The target was a DUF771 domain-containing protein.

Target sequence: METTLKINPEITITLPEDKVIVDRSEYEQLKREADYRGLWDVTELKNRYHRDKEWFKRNVFSPYERELRDRIVMYPHGGKSSYLCKPIPFDDFVQSHFPEISKRAEK

Starting antibody Fv, numbered sequentially along each chain: VH: QVQLVQSGAEVKKPGASVKVSCKAFGYTDTNVFIHWVRQAPGQGLEWVGWIYISDGDTNYAQKFQGRVTMTRDTSISTAYMELSRLRSDDTAVYYCARTAPGLPSGAGFAYWGQGTMVTVSS VL: DIQMTQSPSSVSASVGDRVTIACRASQSVEFLVNWYQQRPGKAPQLLIYAADDLASGVPSRFSGSGSGTDFTLTINSLQPEDFATYYCQQAHGNSDTFGGGTKLEIK

The predicted pose of the binder on its target:
Amino acid sequence: METTLKINPEITITLPEDKVIVDRSEYEQLKREADYRGLWDVTELKNRYHRDKEWFKRNVFSPYERELRDRIVMYPHGGKSSYLCKPIPFDDFVQSHFPEISKRAEK
Amino acid sequence: QVQLVQSGAEVKKPGASVKVSCKAFGYTDTNVFIHWVRQAPGQGLEWVGWIYISDGDTNYAQKFQGRVTMTRDTSISTAYMELSRLRSDDTAVYYCARTAPGLPSGAGFAYWGQGTMVTVSS
Amino acid sequence: DIQMTQSPSSVSASVGDRVTIACRASQSVEFLVNWYQQRPGKAPQLLIYAADDLASGVPSRFSGSGSGTDFTLTINSLQPEDFATYYCQQAHGNSDTFGGGTKLEIK
């Protein structure tokens, strides 16, 4: 039988001024938001979704224009302007509509 | 299944206002446009405008600019259309309508309310 | 506002006939045209969306075609229940417009 000594010390842990304690869920959300800074152009869309501008134009930007224009996506007005997407809202939109987008893309 | 239920028939005098409600049942997403379409007796369909439920943004047909106001209360899944300074030619059935859930806003109106008859008589 | 000119305003036909109804937009609406059937005393019912997509539960004798400014609804082999009024609707941009309607009557 081992002998056990129980002690109840009072322990104080001081955080340095440059450290904080956060919930893990808040930390993961902040990391996602940091990755999704700025606006996504069609090059970024191709890198993230593996689909080009014409695929998005046919299957997303055109059919969903009312939902997206000036809320989530800046549409080109002609010339050299391009589509610019708010990262988090656009990804949420694509994911929530993915079944319908995919079905249309197969036509 | 989505169902749109409208308020009851109204009889109004010229110069008054009317406010028609449209309550949604079934799926309560906020990423939806509620459209208002009217039809005078024996006449065709006439688009009045839409309200986007998520942000309350509206767009009205030019004919109704300045006389129509669309609002919504997301806590009770209800959209409203108010038409002011009523005239006898505003006599019509007023419908609310929306697209099927998940389809694009341009995919047409799969769901219609039962219609609200508004009669404007002097 | 985009104008939709629907023709003819009425057509008389027999059961088994093929009927074509036309809609012309005052400017390009791409493929964003929808078609409705309305029976007397009833709300309209969606037939075709996005120019050529059949709405749920609609018989295959209905078909749509067109893009840009010129659109058609075709009803093959008319049935007794098809005698109704038909409307086109553009959904391009921020506003909608209905055509004037086509009343399909039994000969």

All structures and effects described here were computed by a prediction model rather than measured, and real binding may differ.

## Light-chain D96E

Light-chain D96, in CDR-L3, formed a salt bridge with target R66. Swapping it for glutamate left predicted affinity about the same, so the starting design remained the reference, the best design so far. The longer acid kept the bridge, which probably mattered more than the contacts that shifted elsewhere.

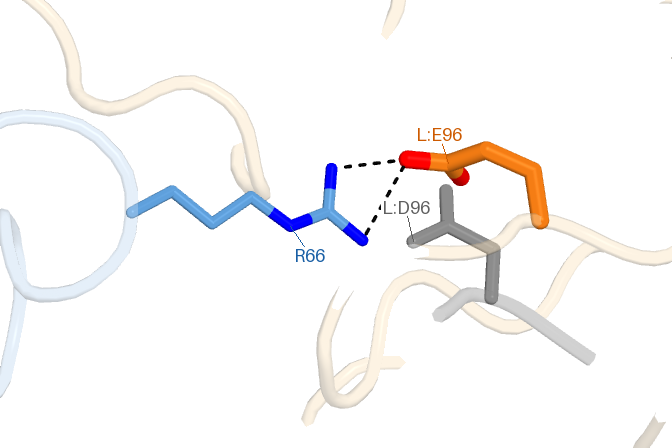
Light-chain D96E beside target R66, with the old side chain in gray, the new one in orange and the target in blue. The close-ups each come from a single predicted structure, whose polar contacts are dashed; some don't hold up in repeat predictions, and the text doesn't count them.

## Heavy-chain P104S

In CDR-H3, heavy-chain P104 rested against target P63 and Y64. The calculation had no real preference between proline and serine, and proline stayed. Serine still touched Y64 and hydrogen-bonded to the P63 backbone, perhaps an even trade for the lost packing.

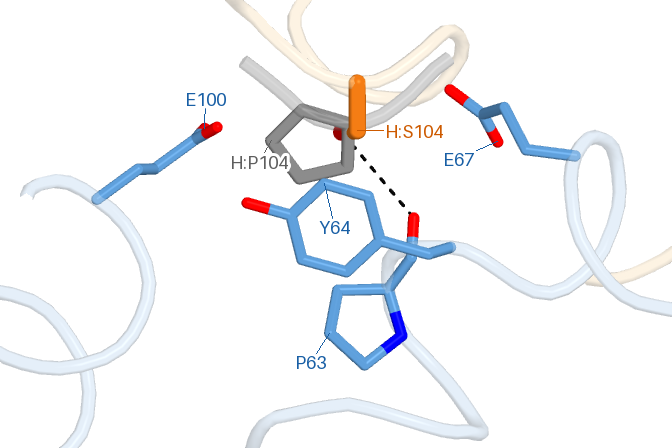
Heavy-chain P104S with target P63, Y64, E67 and E100.

## Light-chain N94L

Light-chain N94, in CDR-L3, only grazed target R66. The leucine mutant was predicted to bind more tightly and became the reference. Leucine packed against target R66 and R69, likely because arginine's hydrocarbon stem suits a nonpolar neighbor. Contacts also appeared elsewhere, including a backbone hydrogen bond between heavy-chain G106 and target P63, and a salt bridge between light-chain E30 and target K57.

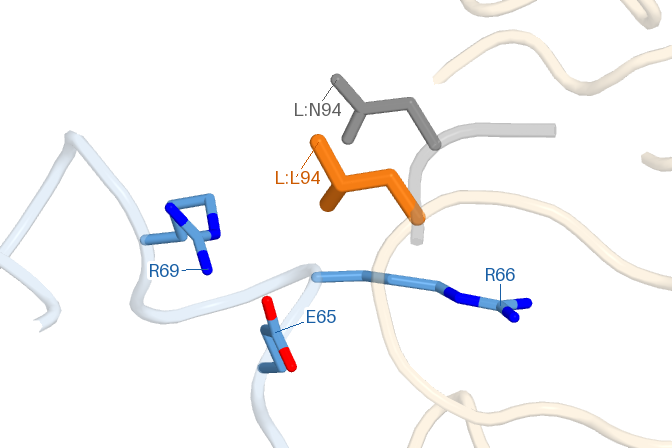
Light-chain N94L with target E65, R66 and R69.

## Light-chain D53E

This swap lengthened light-chain D53, a CDR-L2 acid paired with target K107. Predicted binding hardly moved, and the reference stood. Glutamate kept the salt bridge and added packing against the lysine, suggesting that either acid could reach it.

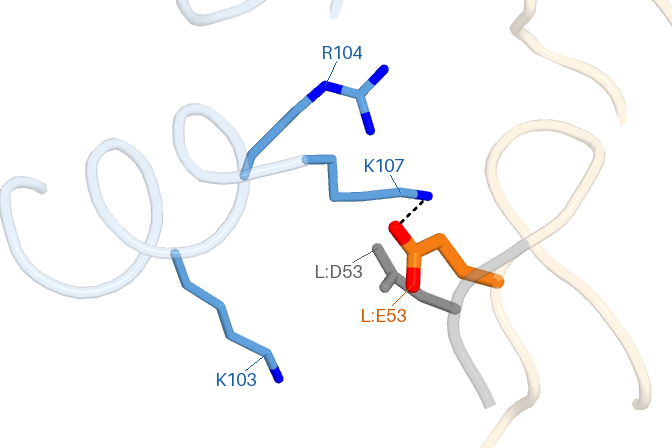
Light-chain D53E with target K103, R104 and K107.

## Light-chain F31H

The ring of light-chain F31, in CDR-L1, lay against target R58, P63 and R104. Histidine was neither favored nor disfavored by the calculation and was not kept. It gave up that packing for a hydrogen bond to R58, and the two changes may have canceled out.

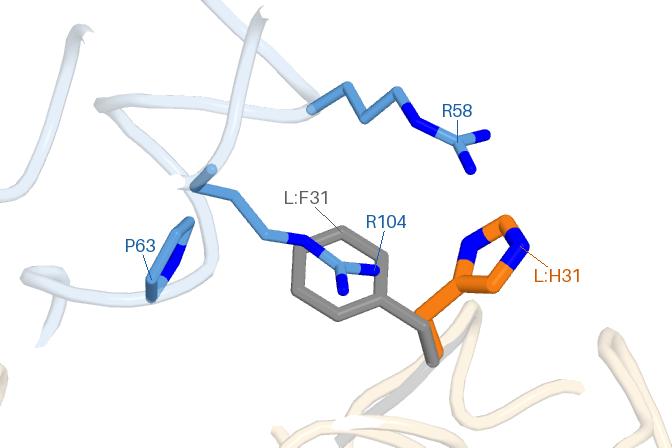
Light-chain F31H with target R58, P63 and R104.

## Light-chain D96G

Glycine removed the side chain that linked light-chain D96 to target R66. Predicted affinity decreased sharply, and the swap was dropped. The model could no longer place the antibody reliably, suggesting that the salt bridge anchored the complex, though a more flexible loop may also have contributed.

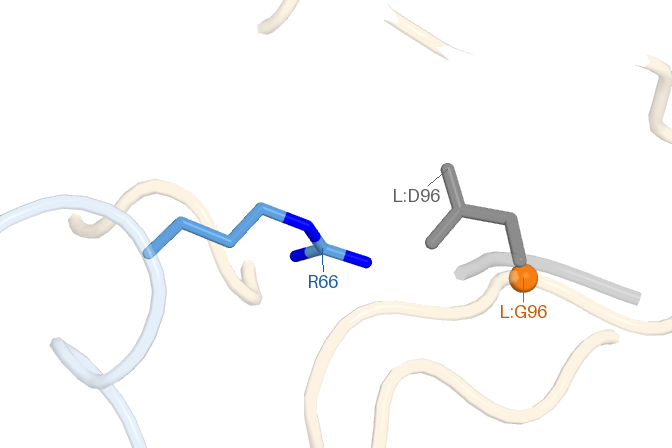
Light-chain D96G with target R66.

## Light-chain F31Y

Tyrosine added a hydroxyl to light-chain F31, the ring touching target R58, P63 and R104. This swap was predicted to strengthen binding and joined N94L in the reference. The ring lost its P63 contact but stayed against R58 and R104, and the residue gained a hydrogen bond to the R58 backbone. Tyrosine probably benefited from combining packing with a polar bond, where phenylalanine and histidine each offered only one.

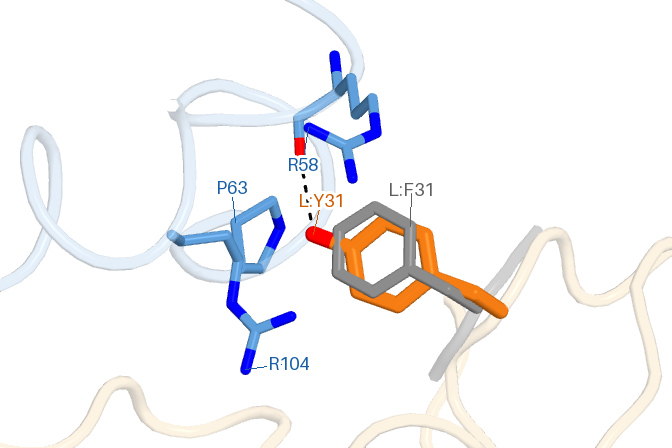
Light-chain F31Y with target R58, P63 and R104.

## Heavy-chain L103R and G106S

Two CDR-H3 residues changed together: heavy-chain L103, which leaned on target E100, and heavy-chain G106, whose backbone hydrogen-bonded to that of target P63. The calculation favored the double mutant, and both swaps were carried forward. S106 kept the backbone bond and added packing and a side-chain hydrogen bond to the P63 backbone, while R103 only brushed E100. The closer fit around P63 is a plausible explanation, but neither swap was tested alone.

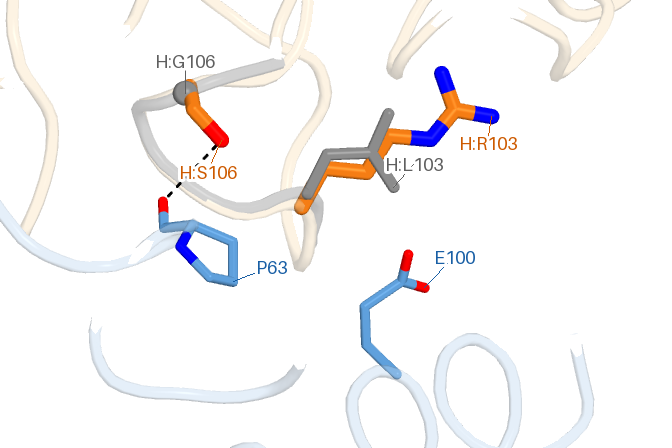
Heavy-chain L103R and G106S with target P63 and E100.

## Heavy-chain S105Y

Heavy-chain S105, also in CDR-H3, touched target R66 and hydrogen-bonded to target E67 through both backbone and side chain. With tyrosine there, the antibody was predicted to bind far more weakly, so serine stayed. Tyrosine spread across target Y64 through E67 and hydrogen-bonded to R66, but the side-chain bond to E67 disappeared, and neighboring heavy-chain P104 and S106 lost contacts. Despite touching more of the target, the bulky ring may have pushed the loop out of position.

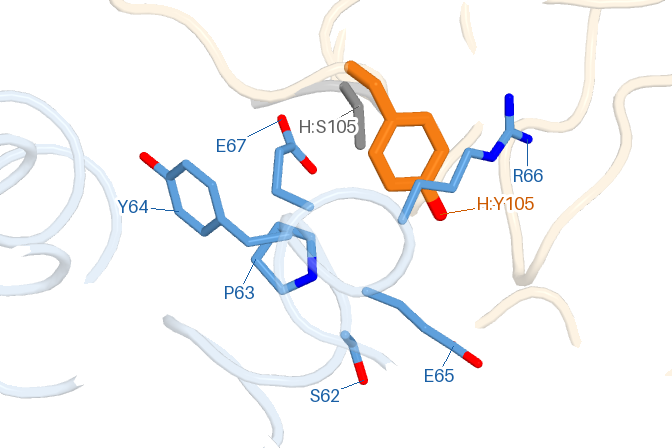
Heavy-chain S105Y with target residues S62 through E67.

## Heavy-chain N31R

Heavy-chain N31, in CDR-H1, had no consistent contact with the target. Arginine made little difference to predicted affinity and was not adopted. It found no steady partner either, probably because this position lay too far from the target.

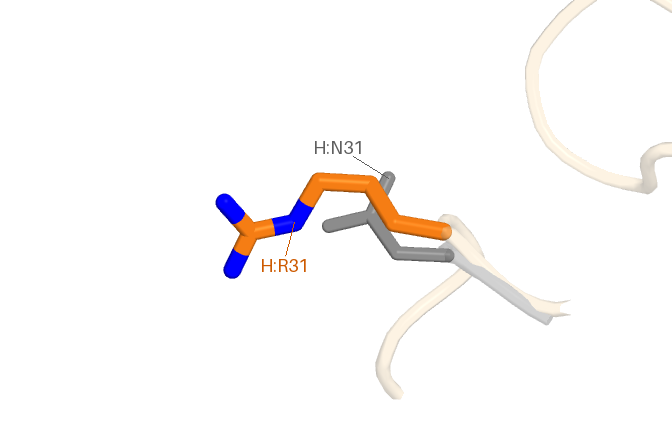
Heavy-chain N31R, with no target residue near enough to draw.

## Light-chain L32Y

Light-chain L32, in CDR-L1, sat against target S62 and P63. Swapping in tyrosine was predicted to destabilize the complex substantially, and the reference kept leucine. Tyrosine retained the packing and added hydrogen bonds to S62, but CDR-H3 contacts rearranged, with heavy-chain S105 losing its side-chain bond to target E67. Crowding is possible, although the contacts alone do not explain so large a drop.

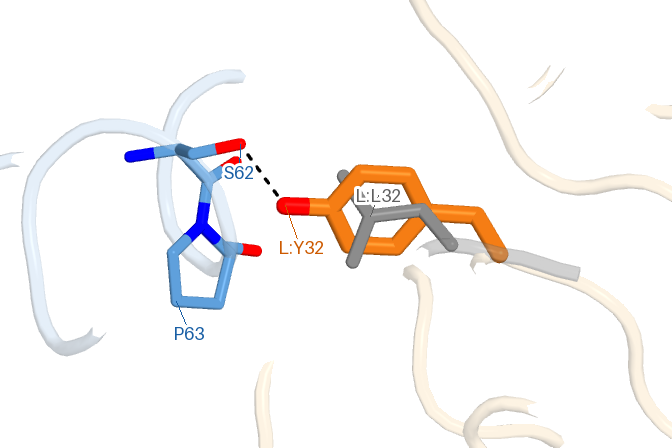
Light-chain L32Y with target S62 and P63.

## Light-chain D96S

Serine put a small, neutral, polar group in place of light-chain D96, the salt-bridge partner of target R66. The calculation strongly disfavored this mutant, and it was set aside. No reliable binding arrangement emerged, suggesting that a hydroxyl could not stand in for the negative charge.

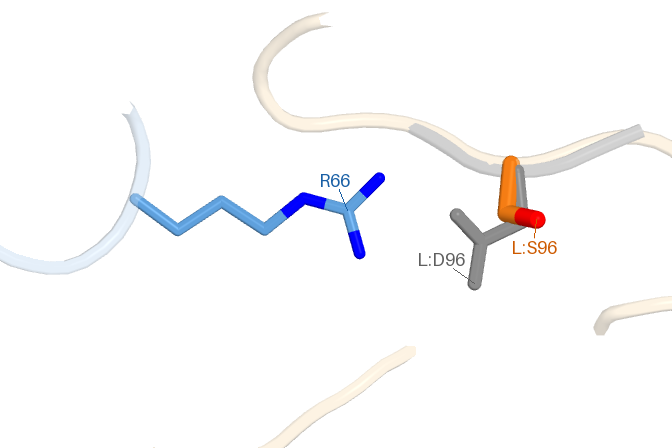
Light-chain D96S laid onto the earlier design's pose, with target R66.

## Light-chain L94I

Light-chain L94 lay along target R66 and R69. Its isomer isoleucine was predicted to bind about as tightly, leaving the reference unchanged. Isoleucine held on to R66 alone, so nonpolar contact with that arginine may have been the more useful part.

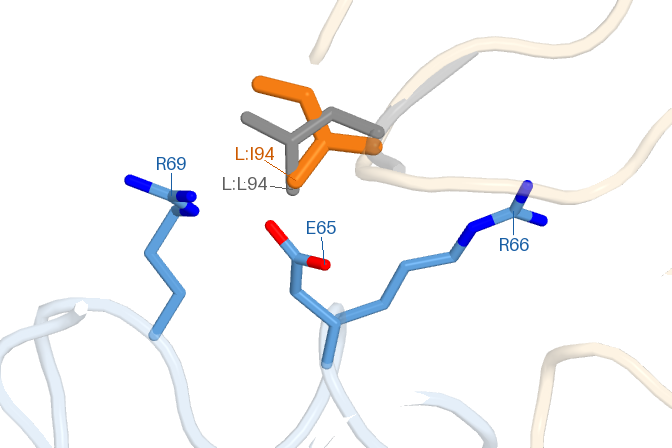
Light-chain L94I with target E65, R66 and R69.

## Light-chain A50W

Light-chain A50, in CDR-L2, scarcely reached target R104. Predicted affinity stayed roughly level with tryptophan, and alanine was retained. The large ring packed against target P63 and R104, and its backbone hydrogen-bonded to R104. New salt bridges formed elsewhere, but heavy-chain P104 and S105 lost packing, possibly offsetting the gains.

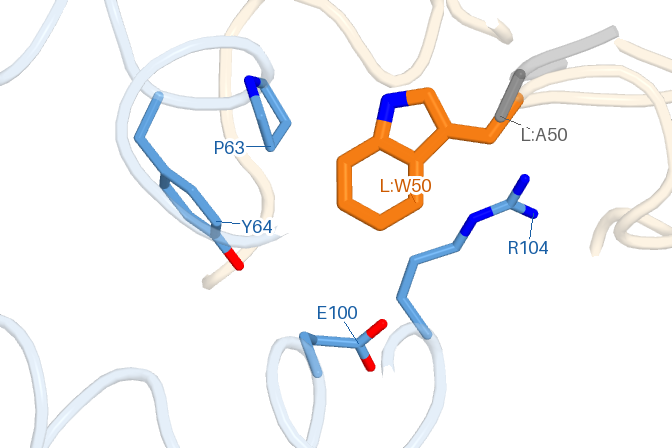
Light-chain A50W with target P63, Y64, E100 and R104.

## Heavy-chain S105N and light-chain Y49L

Heavy-chain S105 contacted target R66 and E67, while light-chain Y49, in the framework, skimmed target R104. Swapping them for asparagine and leucine, respectively, left predicted binding essentially unchanged, and neither was kept. N105 preserved the R66 packing and the backbone bond to E67 but not the side-chain bond, and L49 made no lasting contact. Heavy-chain R103 gained a salt bridge to target E100. Although the paired swaps blur the comparison, bulk seems a likelier problem for S105Y than the missing hydrogen bond.

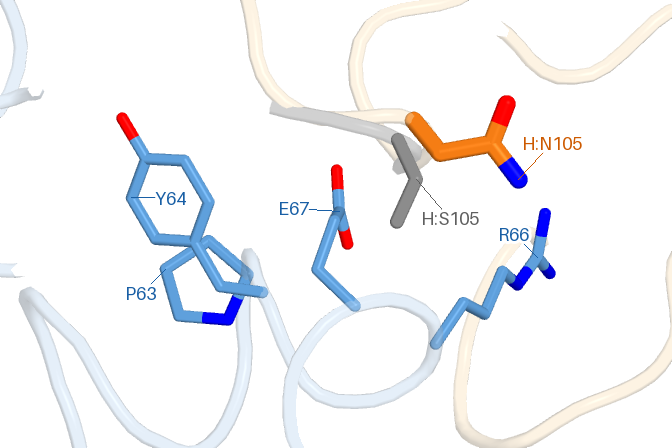
Heavy-chain S105N with target P63, Y64, R66 and E67.

## Heavy-chain I34S and light-chain D96S

Serine replaced both heavy-chain I34, a CDR-H1 residue with no regular target contact, and light-chain D96, which paired with target R66. The combination was predicted to weaken binding greatly and was discarded. The antibody's placement became uncertain. D96S had done the same alone, so the effect of I34S could not be separated out.

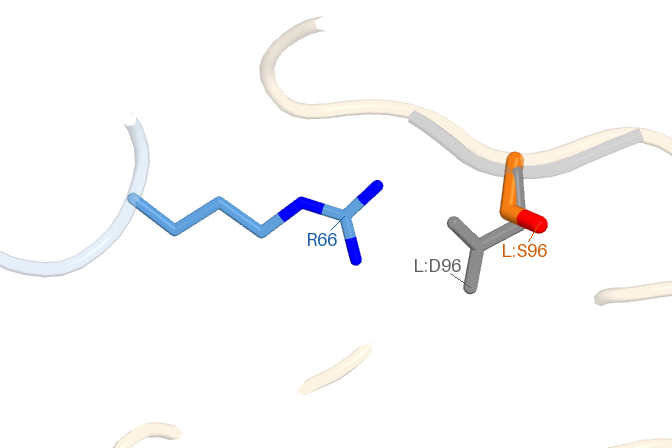
Light-chain D96S from the double mutant, laid onto the earlier design's pose beside target R66.

## Light-chain D96F

Phenylalanine put an aromatic ring where light-chain D96 had bridged to target R66. Predicted affinity fell steeply, and aspartate stayed. The model settled on no dependable complex. With glycine, serine and phenylalanine all costly and glutamate tolerated, charge was the likely requirement.

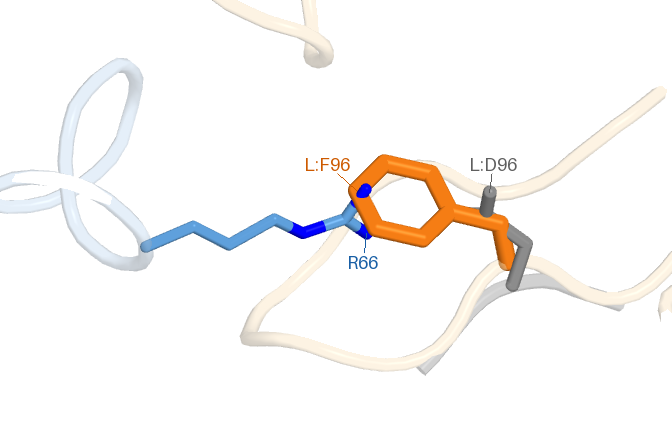
Light-chain D96F laid onto the earlier design's pose, with target R66.

## What this target wants

The best design overall carried light-chain F31Y and N94L with heavy-chain L103R and G106S. It was predicted to bind far more tightly than the start, with a confidently modeled interface.

Final sequence: VH: QVQLVQSGAEVKKPGASVKVSCKAFGYTDTNVFIHWVRQAPGQGLEWVGWIYISDGDTNYAQKFQGRVTMTRDTSISTAYMELSRLRSDDTAVYYCARTAPGRPSSAGFAYWGQGTMVTVSS VL: DIQMTQSPSSVSASVGDRVTIACRASQSVEYLVNWYQQRPGKAPQLLIYAADDLASGVPSRFSGSGSGTDFTLTINSLQPEDFATYYCQQAHGLSDTFGGGTKLEIK

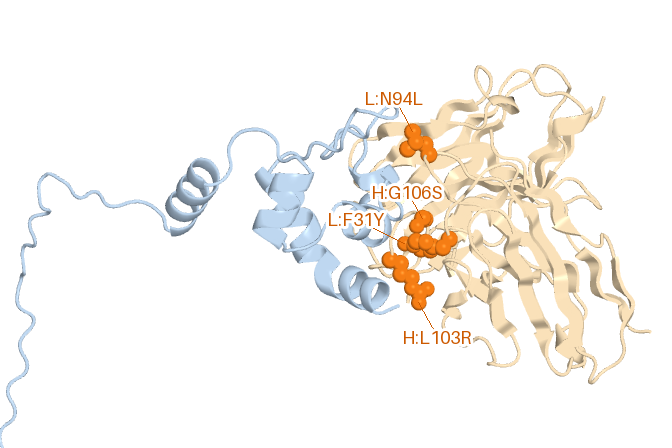
The final complex, with the target in pale blue, the antibody in pale orange and side chains that differ from the start as orange spheres.

Above all, the predictions favor an acid at light-chain 96 facing target R66, which the backbones of light-chain A91, G93 and S95 also hold. Beside it, they prefer an aliphatic residue such as leucine or isoleucine at light-chain 94. At light-chain 31 they favor tyrosine, which both packs and hydrogen-bonds at target R58.

Other acids meet the target's basic residues in the model: heavy-chain D55 and D57 pair with target R71, light-chain D52 with target K107, and light-chain D53 with target R104 and K107. Heavy-chain F33 and Y52 add aromatic packing. None of these charges or rings was removed, so their individual worth is untested.

Along target S62 to E67, the predictions favor compact side chains at heavy-chain 104 to 106, with S106 supported only in combination with heavy-chain R103, and leucine at light-chain 32. They argue against losing the charge at light-chain 96, and against a bulky tyrosine at heavy-chain 105 or light-chain 32, even where it adds contacts.